# Reshaping a nanobody interface against an archaeal RNase H

The target is an archaeal RNase H type-1 domain-containing protein, possibly just one domain of it. The site is mostly helical, with neighboring strand and loop residues, and mixes charged side chains with hydrophobic patches.

Target sequence: MVVYVDGLCEPVNPGGTATYGYVVRNDAGRDIARKSGVVGKGTGMSNNVAEYAALCEALRYLIREKMTLLPVEIRSDSRLLVNQMKGEWKFHKGLYAQEYKEAKGLTSQFERVKFRWIPREENKEADALSREAYFAATKKSGRV

Starting nanobody: EVQLVESGGGLVQAGGSLRLSCVASGIKIERHRMAWYRQPPGNERDWVATITSESATYADSVKGRFTVSRDNAKNTLYLQMNSLEPEDTATYYCWDRQRRIWGQGTLVTVSS

Backbone model:
């Protein structure tokens, strides 16, 4: 299984509207799942909150679908997320503390999870999903 | 004013059960991502369980023993804790992701 995750927080970071997107593909390259959603708005939201929320949402999907025994590769364009989840960077503090702790707890339930950094240009589908959630969340507010 | 208020903590013998409640006011928690965290004495606040509109997920240390649920009519989140162990001793906090607010916490002490 290969999983692409992405999050955004706009128009300001921190404090904007945080959204997520993820894509799950099997080893044959077929889409198993695609999802997006809103993390939250305003105080306490950041791009790192959104990135880690995307990871948590994807991991929860895989647990719900009973895919924890399969090898999973998580792809993210966030060096912070990838290096922290690989154990190469320590977590000290941040707005994303809760999402980070949840992600660590969820990951421990998998037989094999690998994290791979990818350039933003290779994460367009997860990015598009997070942007779809963002535009849907802000259209009805009348923001002009 | 938005508020989360936990209750139901207390002293219980190992192997016992407790049910924690988290009553929300000023918001409707229906379809919110809600979570339980716990802070053991002298330690950091750690993730216990998350509930969404679609599923509930659990930390390995509590899986099979704890169940998170909600009652939308009462605007209340629950944590059913069974087969309690001394390592479950902590202050338990309710958390709403969308509003990023905490309750005050409720202390659970599990004696051996």
């Amino acid at each position: 299984m290969v999983v692409y995750v992405d999050g955004l927080c706009e128009p300001v970071n921190p404090g904007g509207t945080a959204t997520y997107g993820y894509v799950v593909r099997n080893d044959a390259g077929r889409d198993i799942a695609r999802k997006s959603g809103v993390v939250g708005k305003g105080t306490g939201m950041s791009n790192n909150v959104a990135e880690y929320a995307a990871l948590c949402e994807a991991l929860r999907y895989l647990i719900r679908e009973k895919m924890t025994l399969l090898p999973v590769e998580i792809r993210s364009d966030s060096r912070l997320l990838v290096n922290q989840m690989k154990g190469e960077w320590k977590f000290h503090k941040g707005l994303y503390a809760q999402e980070y702790k949840e992600a660590k707890g969820l990951t421990s339930q998998f037989e094999r999870v690998k994290f791979r950094w990818i350039p933003r240009e290779e994460n367009k589908e997860a990015d598009a999903l997070s942007r779809e959630a963002y535009f849907a969340a802000t259209k009805k507010s009348g923001r002009v | 004013e938005v508020q989360l208020v936990e209750s139901g903590g207390g002293l219980v013998q190992a192997g016992g059960s407790l049910r924690l409640s988290c009553v929300a006011s000023g918001i409707k928690i229906e379809r919110h991502r809600m979570a339980w965290y716990r802070q053991p004495p002298g330690n950091e606040r750690d993730w216990v369980a998350t509930i969404t509109s679609e599923s509930a997920t659990y930390a390995d240390s509590v899986k099979g023993r704890f169940t998170v649920s909600r009652d939308n009519a009462k605007n209340t989140l629950y944590l059913q804790m069974n087969s309690l162990e001394p390592e479950d001793t902590a202050t338990y906090y309710c958390w709403d992701r969308q509003r990023r607010i905490w309750g005050q916490g409720t202390l659970v002490t599990v004696s051996s």

Numbering runs sequentially along each chain rather than following an antibody scheme, and all swaps are in the binder. Every structure and binding effect here is computed, not measured.

## Design 1: R33I and R97W

Binder R33 (CDR1) and R97 (CDR3) both form salt bridges with target E57 and sit near target R60. R97 also touches target V39. This pair of swaps is predicted to bind far more weakly than the start, with no reliable pose. Losing both positive partners of E57 is a plausible cause.

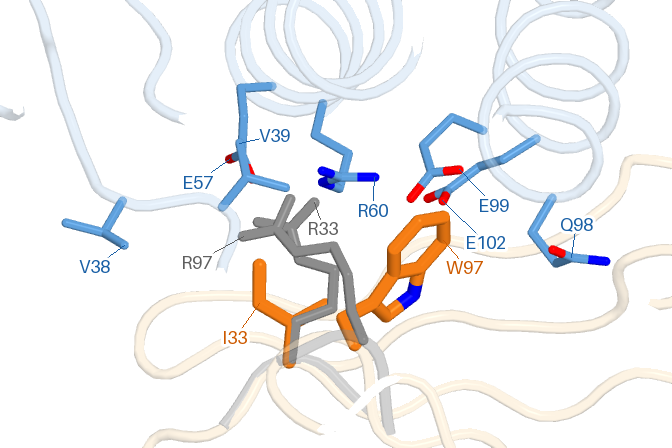
R33I and R97W on the earlier pose near target V39, E57 and R60, with old side chains gray, new ones orange and target residues blue. Each close-up shows one of several predicted models, with close polar atoms joined by dashes; the text goes by what most predictions agree on, which may be fewer bonds.

## Design 2: S55Y and R97W

Binder S55 (CDR2) rests against target R64, while R97 contacts target V39 and E57. The calculation strongly disfavors this design and finds no dependable pose. Tryptophan cannot keep the salt bridge, though either aromatic could be responsible.

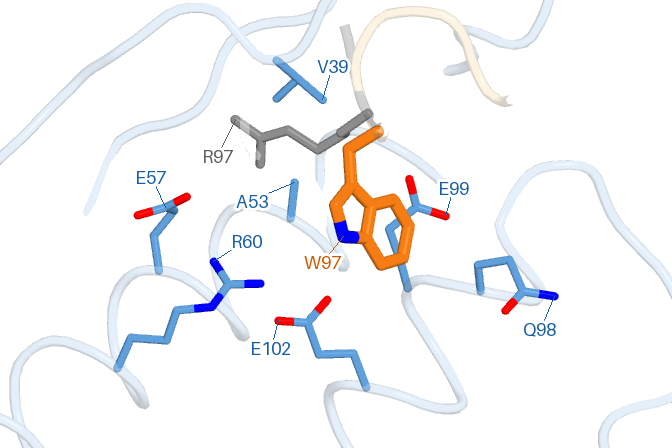
R97W near target V39, A53 and E57.

## Design 3: T57E and R100I

Binder T57 (CDR2) lies against target R60. Binder R100 (CDR3) hydrogen-bonds to the target backbone at G44 and L95, lies along G44, M45 and V49, and pairs with E99. The modelled interaction gets much weaker, and the binder's placement becomes uncertain. Isoleucine offers none of arginine's polar contacts, which may contribute.

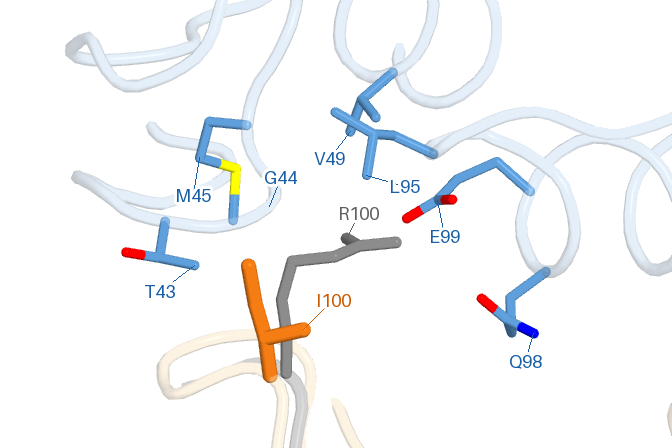
R100I on the earlier pose, near target M45, V49 and E99.

## Design 4: E54R and R100D

Binder E54 (CDR2) forms salt bridges with target K35 and R64, as R100 does with target E99. Reversing both charges is expected to hurt badly. No convincing complex emerges, probably because attraction turns into repulsion.

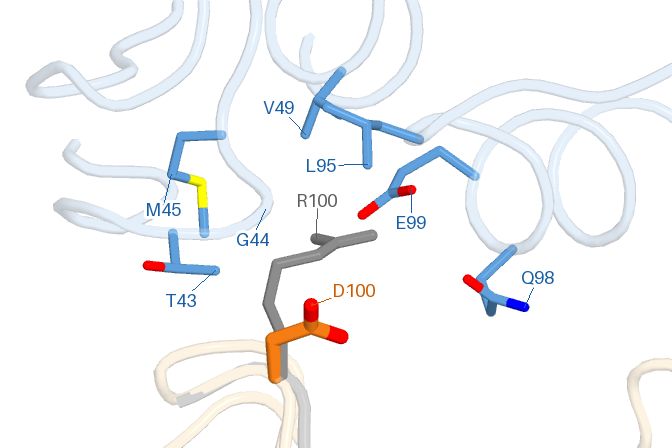
R100D on the earlier pose, near target G44, L95 and E99.

## Design 5: R100Y

Only R100 changes, the residue reaching target G44, M45, V49, L95 and E99. Predicted binding is far weaker, without a reliable pose. This isolates R100 as important: a rigid, neutral ring apparently cannot replace its flexible stem and charged tip.

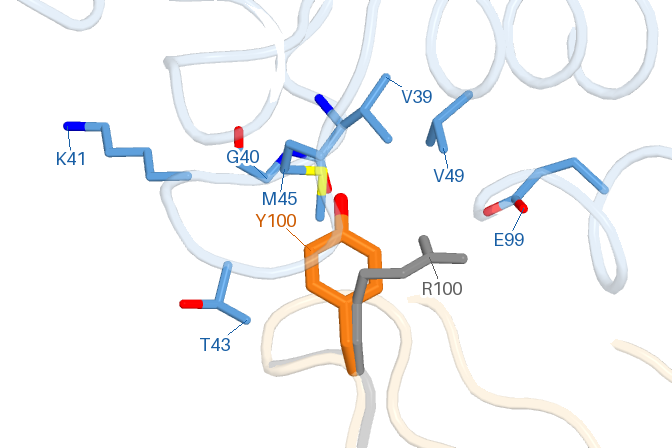
R100Y on the earlier pose, near target M45, V49 and E99.

## Design 6: T50H and R97I

Binder T50 (CDR2) hydrogen-bonds to target E102, and R97 meets target V39 and E57. The pair is heavily disfavored by the calculation. With no trustworthy pose, crowding by histidine and loss of the arginine's charge both remain possible causes.

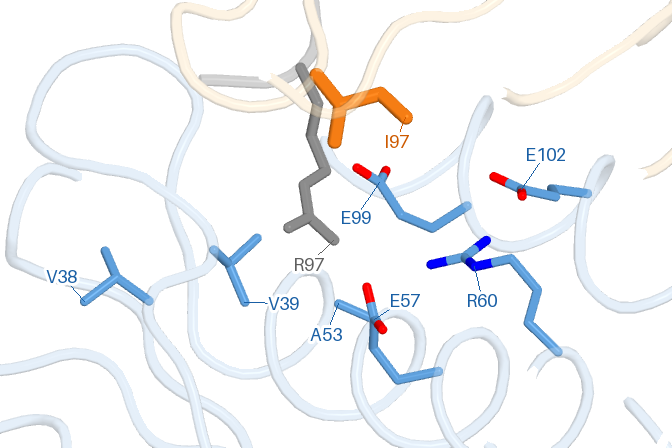
R97I near target V39, E57 and E102.

## Design 7: T50P and R100Y

These swaps replace T50, the partner of target E102, and R100, the partner of target E99. The modelled interaction weakens sharply and has no settled geometry. R100Y does that alone, so proline's effect cannot be read.

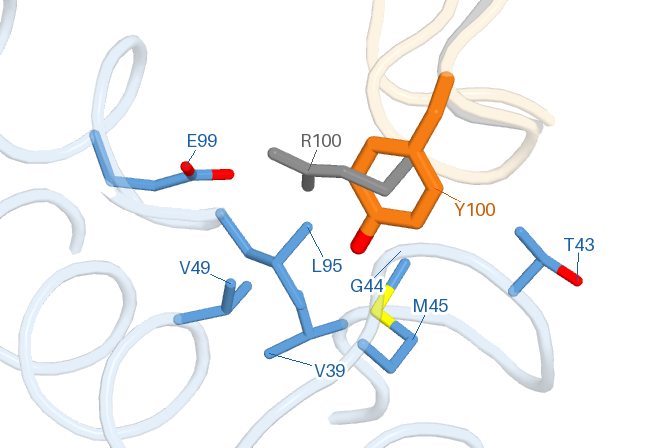
R100Y on the earlier pose, near target G44, M45 and E99.

## Design 8: T52I and E54M

Binder T52 (CDR2) only grazes target R60, while E54 pairs with target K35 and R64. The design is predicted to bind much more weakly, and its pose is uncertain. Two hydrophobic side chains may be a poor match for this charged patch.

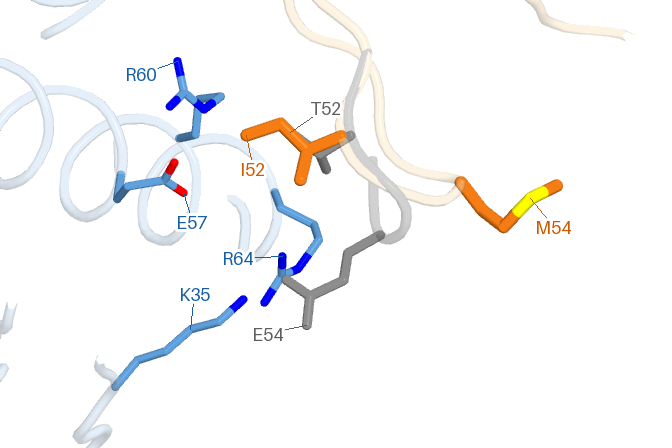
T52I and E54M on the earlier pose, near target K35, E57, R60 and R64.

## Design 9: E54K and S55T

Binder E54 bridges to target K35 and R64, and S55 also touches R64. These swaps are expected to hurt severely, leaving no dependable pose. Lysine facing two positive residues is the likelier culprit, but it is not tested alone.

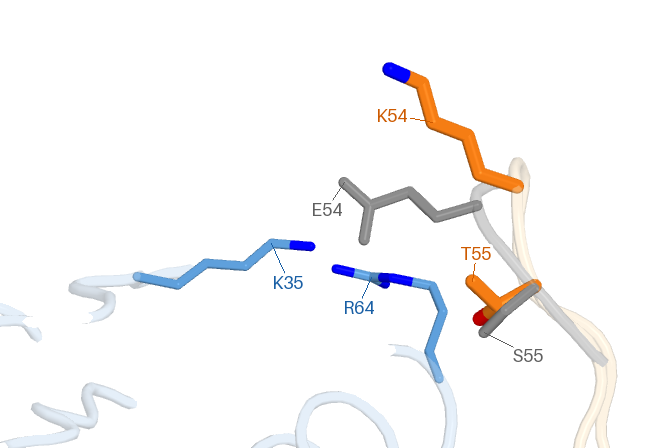
E54K and S55T on the earlier pose, near target K35 and R64.

## Design 10: T52E

Binder T52, with its marginal contact to target R60, becomes glutamate. This design is predicted to bind far more tightly and becomes the running best, so T52E carries forward.

The direct contacts don't explain the gain, since E52 sits near the like-charged target E57. Elsewhere, binder R33 gains a salt bridge with target E102, and binder S55 gains hydrogen bonds to target R60. Binder R97 is no longer close to that arginine's like charge. Binder E54 loses its bridge to target K35, and R100 its hydrogen bond to target G44. The added negative charge may help the arginine-rich interface settle differently.

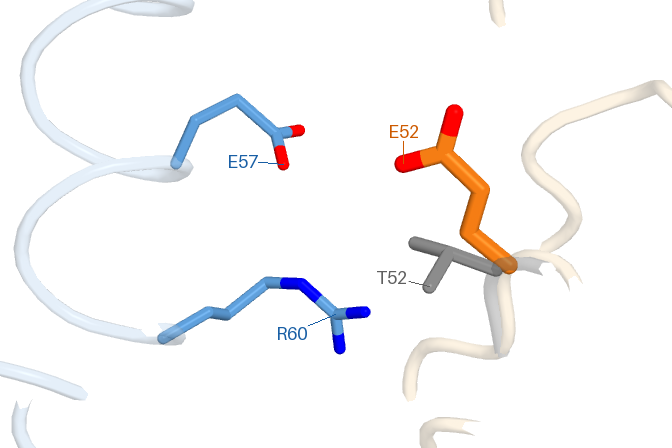
T52E near target E57 and R60.

## Design 11: S55F and A56V

In CDR2, S55 now hydrogen-bonds to target R60, which A56 only brushes. The modelled interaction gets stronger, and both swaps join T52E in the running best.

F55 keeps the backbone hydrogen bond and lies against target R60, I63 and R64, while V56 remains peripheral. Binder T50 gains a backbone hydrogen bond to target R60, and T57 now touches target I63 and L106, though binder D60 loses its packing against target Q109. A ring covering isoleucine and two arginine stems plausibly explains the gain, but valine may contribute too.

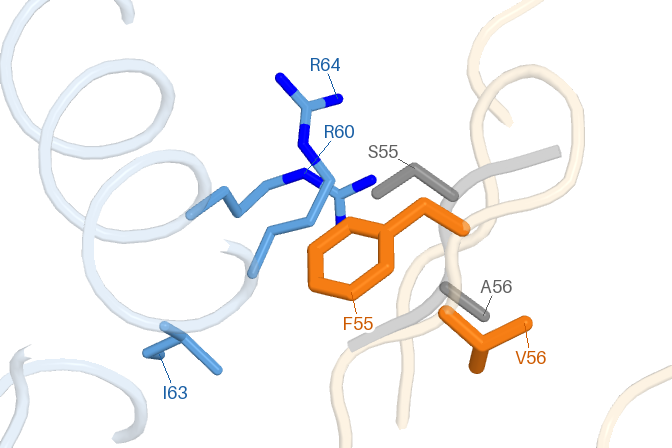
S55F and A56V near target R60, I63 and R64.

## Design 12: R33N and R100S

Binder R33 bridges target E57 and E102, while R100 contacts target M45, V49, L95 and E99. The calculation strongly disfavors the pair relative to the running best. Neither new residue holds a steady contact, probably because both are short and neutral. Binder R97 picks up target E99, but the backbone hydrogen bonds from T50 and F55 to target R60 disappear.

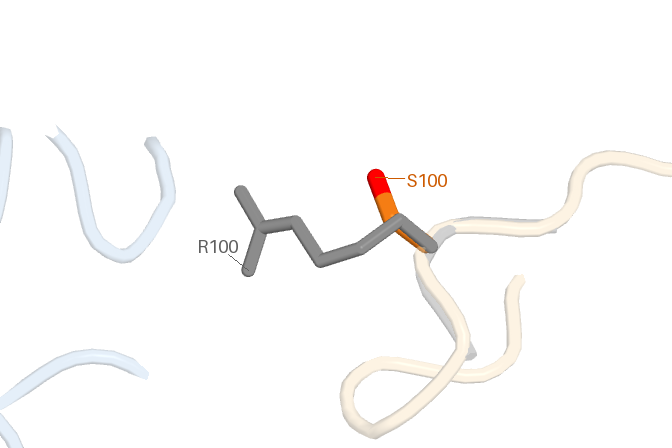
R100S with the old binder laid onto the new pose, and no target residue close enough to draw.

## Design 13: E52D and R97K

Binder E52 sits near target E57, while R97 pairs with E57 and touches target V39. Predicted binding is essentially unchanged, and the running best stays.

D52 remains near target E57, and K97 pairs with target E102 instead. Binder R33 gives up E102 for hydrogen bonds to the target backbone at V38 and V39. Keeping both charges seems to let the network trade partners at little cost.

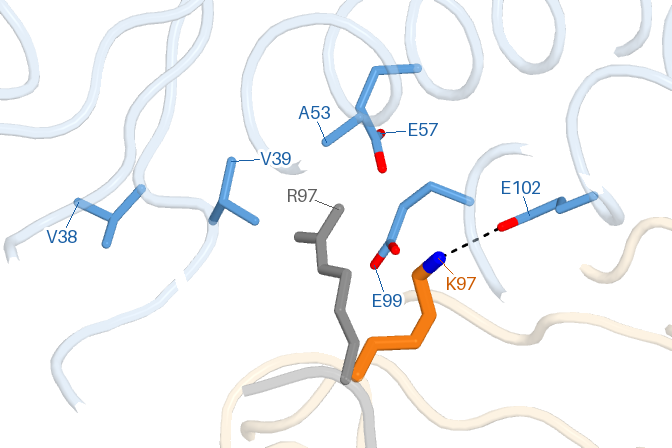
R97K near target V39, E57 and E102.

## Design 14: V56E and T57Q

Binder V56 skims target R60, while T57 hydrogen-bonds to it and nestles against R60, I63 and L106. The modelled interaction becomes far weaker.

E56 makes no lasting contact, and Q57 keeps the packing without the hydrogen bond. Binder T50 and F55 lose their backbone bonds to target R60, and F55 leaves target I63. Either swap could be unsettling CDR2.

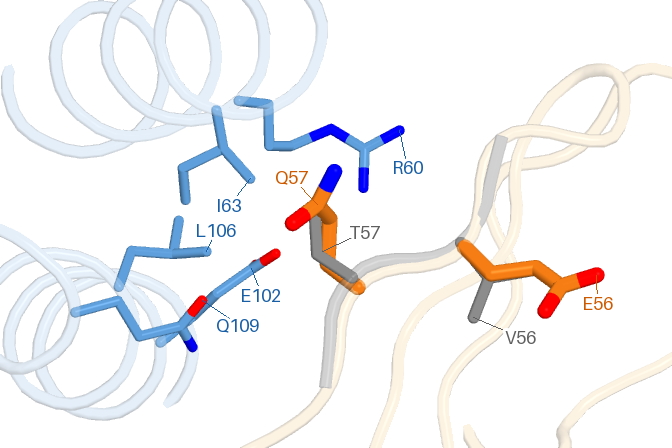
V56E and T57Q near target R60, I63 and L106.

## Design 15: T50G

Binder T50 hydrogen-bonds to target E102 and, through its backbone, to target R60. Removing its side chain is expected to hurt. G50 makes neither bond and hardly reaches R60, although binder R33 now leans on that arginine. The missing hydroxyl and a looser backbone probably both matter.

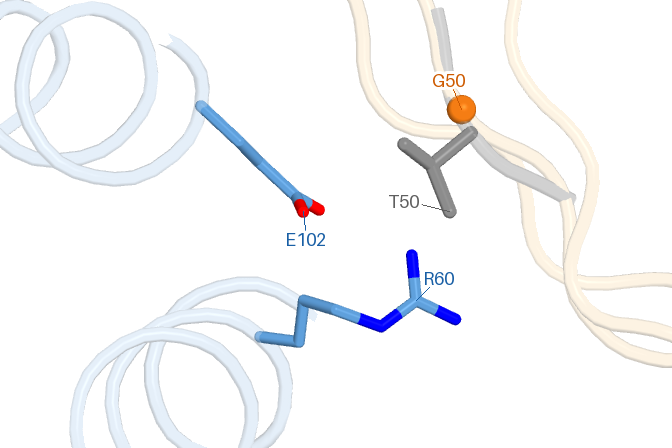
T50G near target R60 and E102.

## Design 16: T57D

Aspartate replaces T57, which hydrogen-bonds to target R60 and also touches target I63 and L106. The design is predicted to bind far more weakly.

D57 does form a salt bridge with target R60, but loses I63. Binder F55 stops packing against both, and T50 loses its backbone bond to R60. The new charge pair apparently cannot repay the disturbed fit around it.

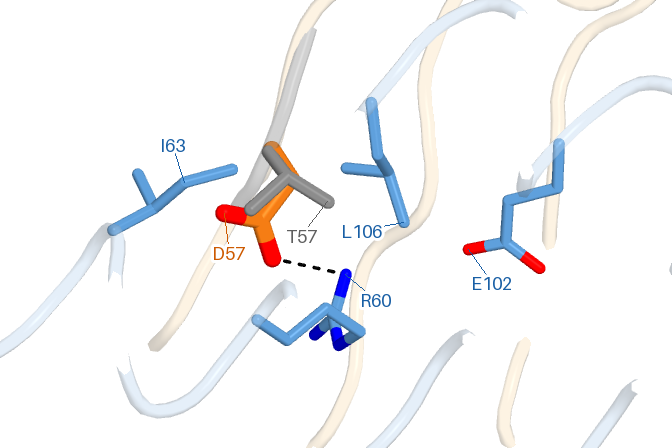
T57D near target R60, I63 and L106.

## Design 17: F55E and R100Q

Binder F55 covers target R60, I63 and R64, and R100 engages target M45, V49, L95 and E99. This combination is strongly disfavored by the calculation.

E55 keeps the backbone bond to target R60 but packs only against R64. Q100 touches target G44 and M45, without the bonds to L95 and E99. Losses at both positions probably add up.

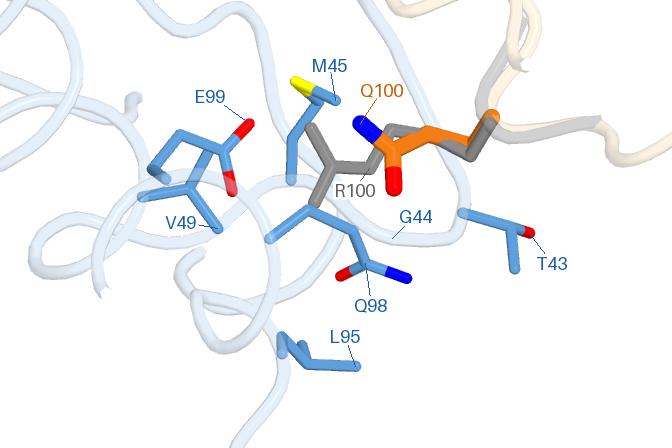
R100Q near target G44, M45 and E99.

## Design 18: R100G

Glycine removes the R100 side chain that contacts target M45, V49, L95 and E99. The modelled interaction gets much weaker, and no reliable pose remains. Even the remodelled CDR2 seems unable to make up for this arginine.

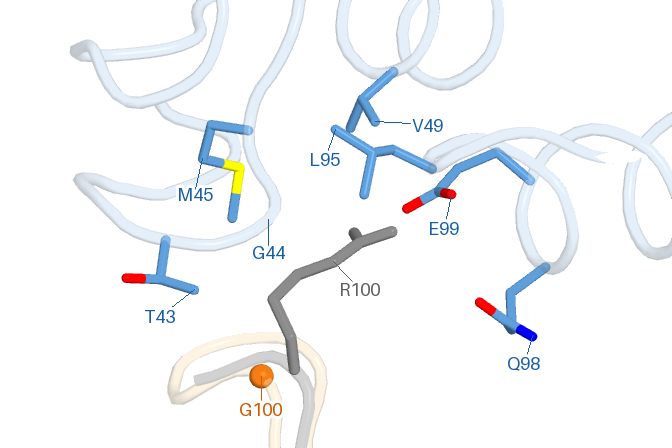
R100G on the earlier pose, near target M45, V49, L95 and E99.

## What this target wants from a binder

The overall best is design 11, carrying T52E, S55F and A56V. It is predicted to bind far more tightly than the start, with a confidently modelled interface.

Final sequence: EVQLVESGGGLVQAGGSLRLSCVASGIKIERHRMAWYRQPPGNERDWVATIESEFVTYADSVKGRFTVSRDNAKNTLYLQMNSLEPEDTATYYCWDRQRRIWGQGTLVTVSS

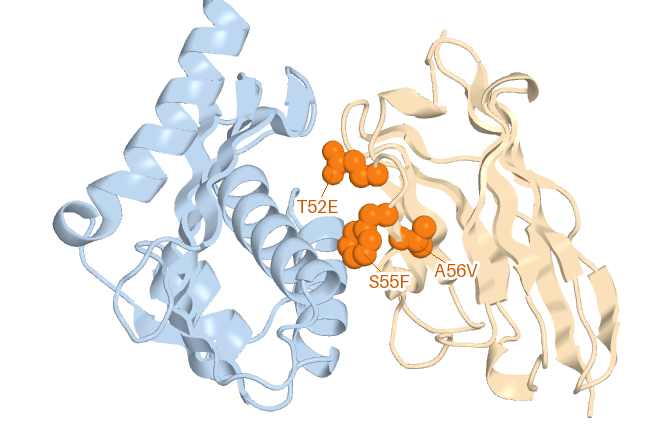
The final complex, with the target pale blue, the binder pale orange and the side chains changed from the start as orange spheres.

The predictions favor arginine at binder position 100, where it combines packing, a hydrogen bond to the target backbone and a salt bridge with target E99. They also favor positive residues at 33 and 97, facing target E57 and E102, although that evidence comes from paired swaps.

Around target R60, the favored CDR2 has threonines at 50 and 57, an acidic residue at 52, and phenylalanine at 55 alongside valine at 56. The binder's framework contributes too: Y37 and W102 meet target Q98, E44 pairs with target K101, and W47 lies along the same helix. No swap tests those positions.

The predictions argue against replacing R100, stripping the side chain from position 50, or trading the close fit of T57 for a salt bridge. Paired swaps that make E54 positive or hydrophobic are also disfavored.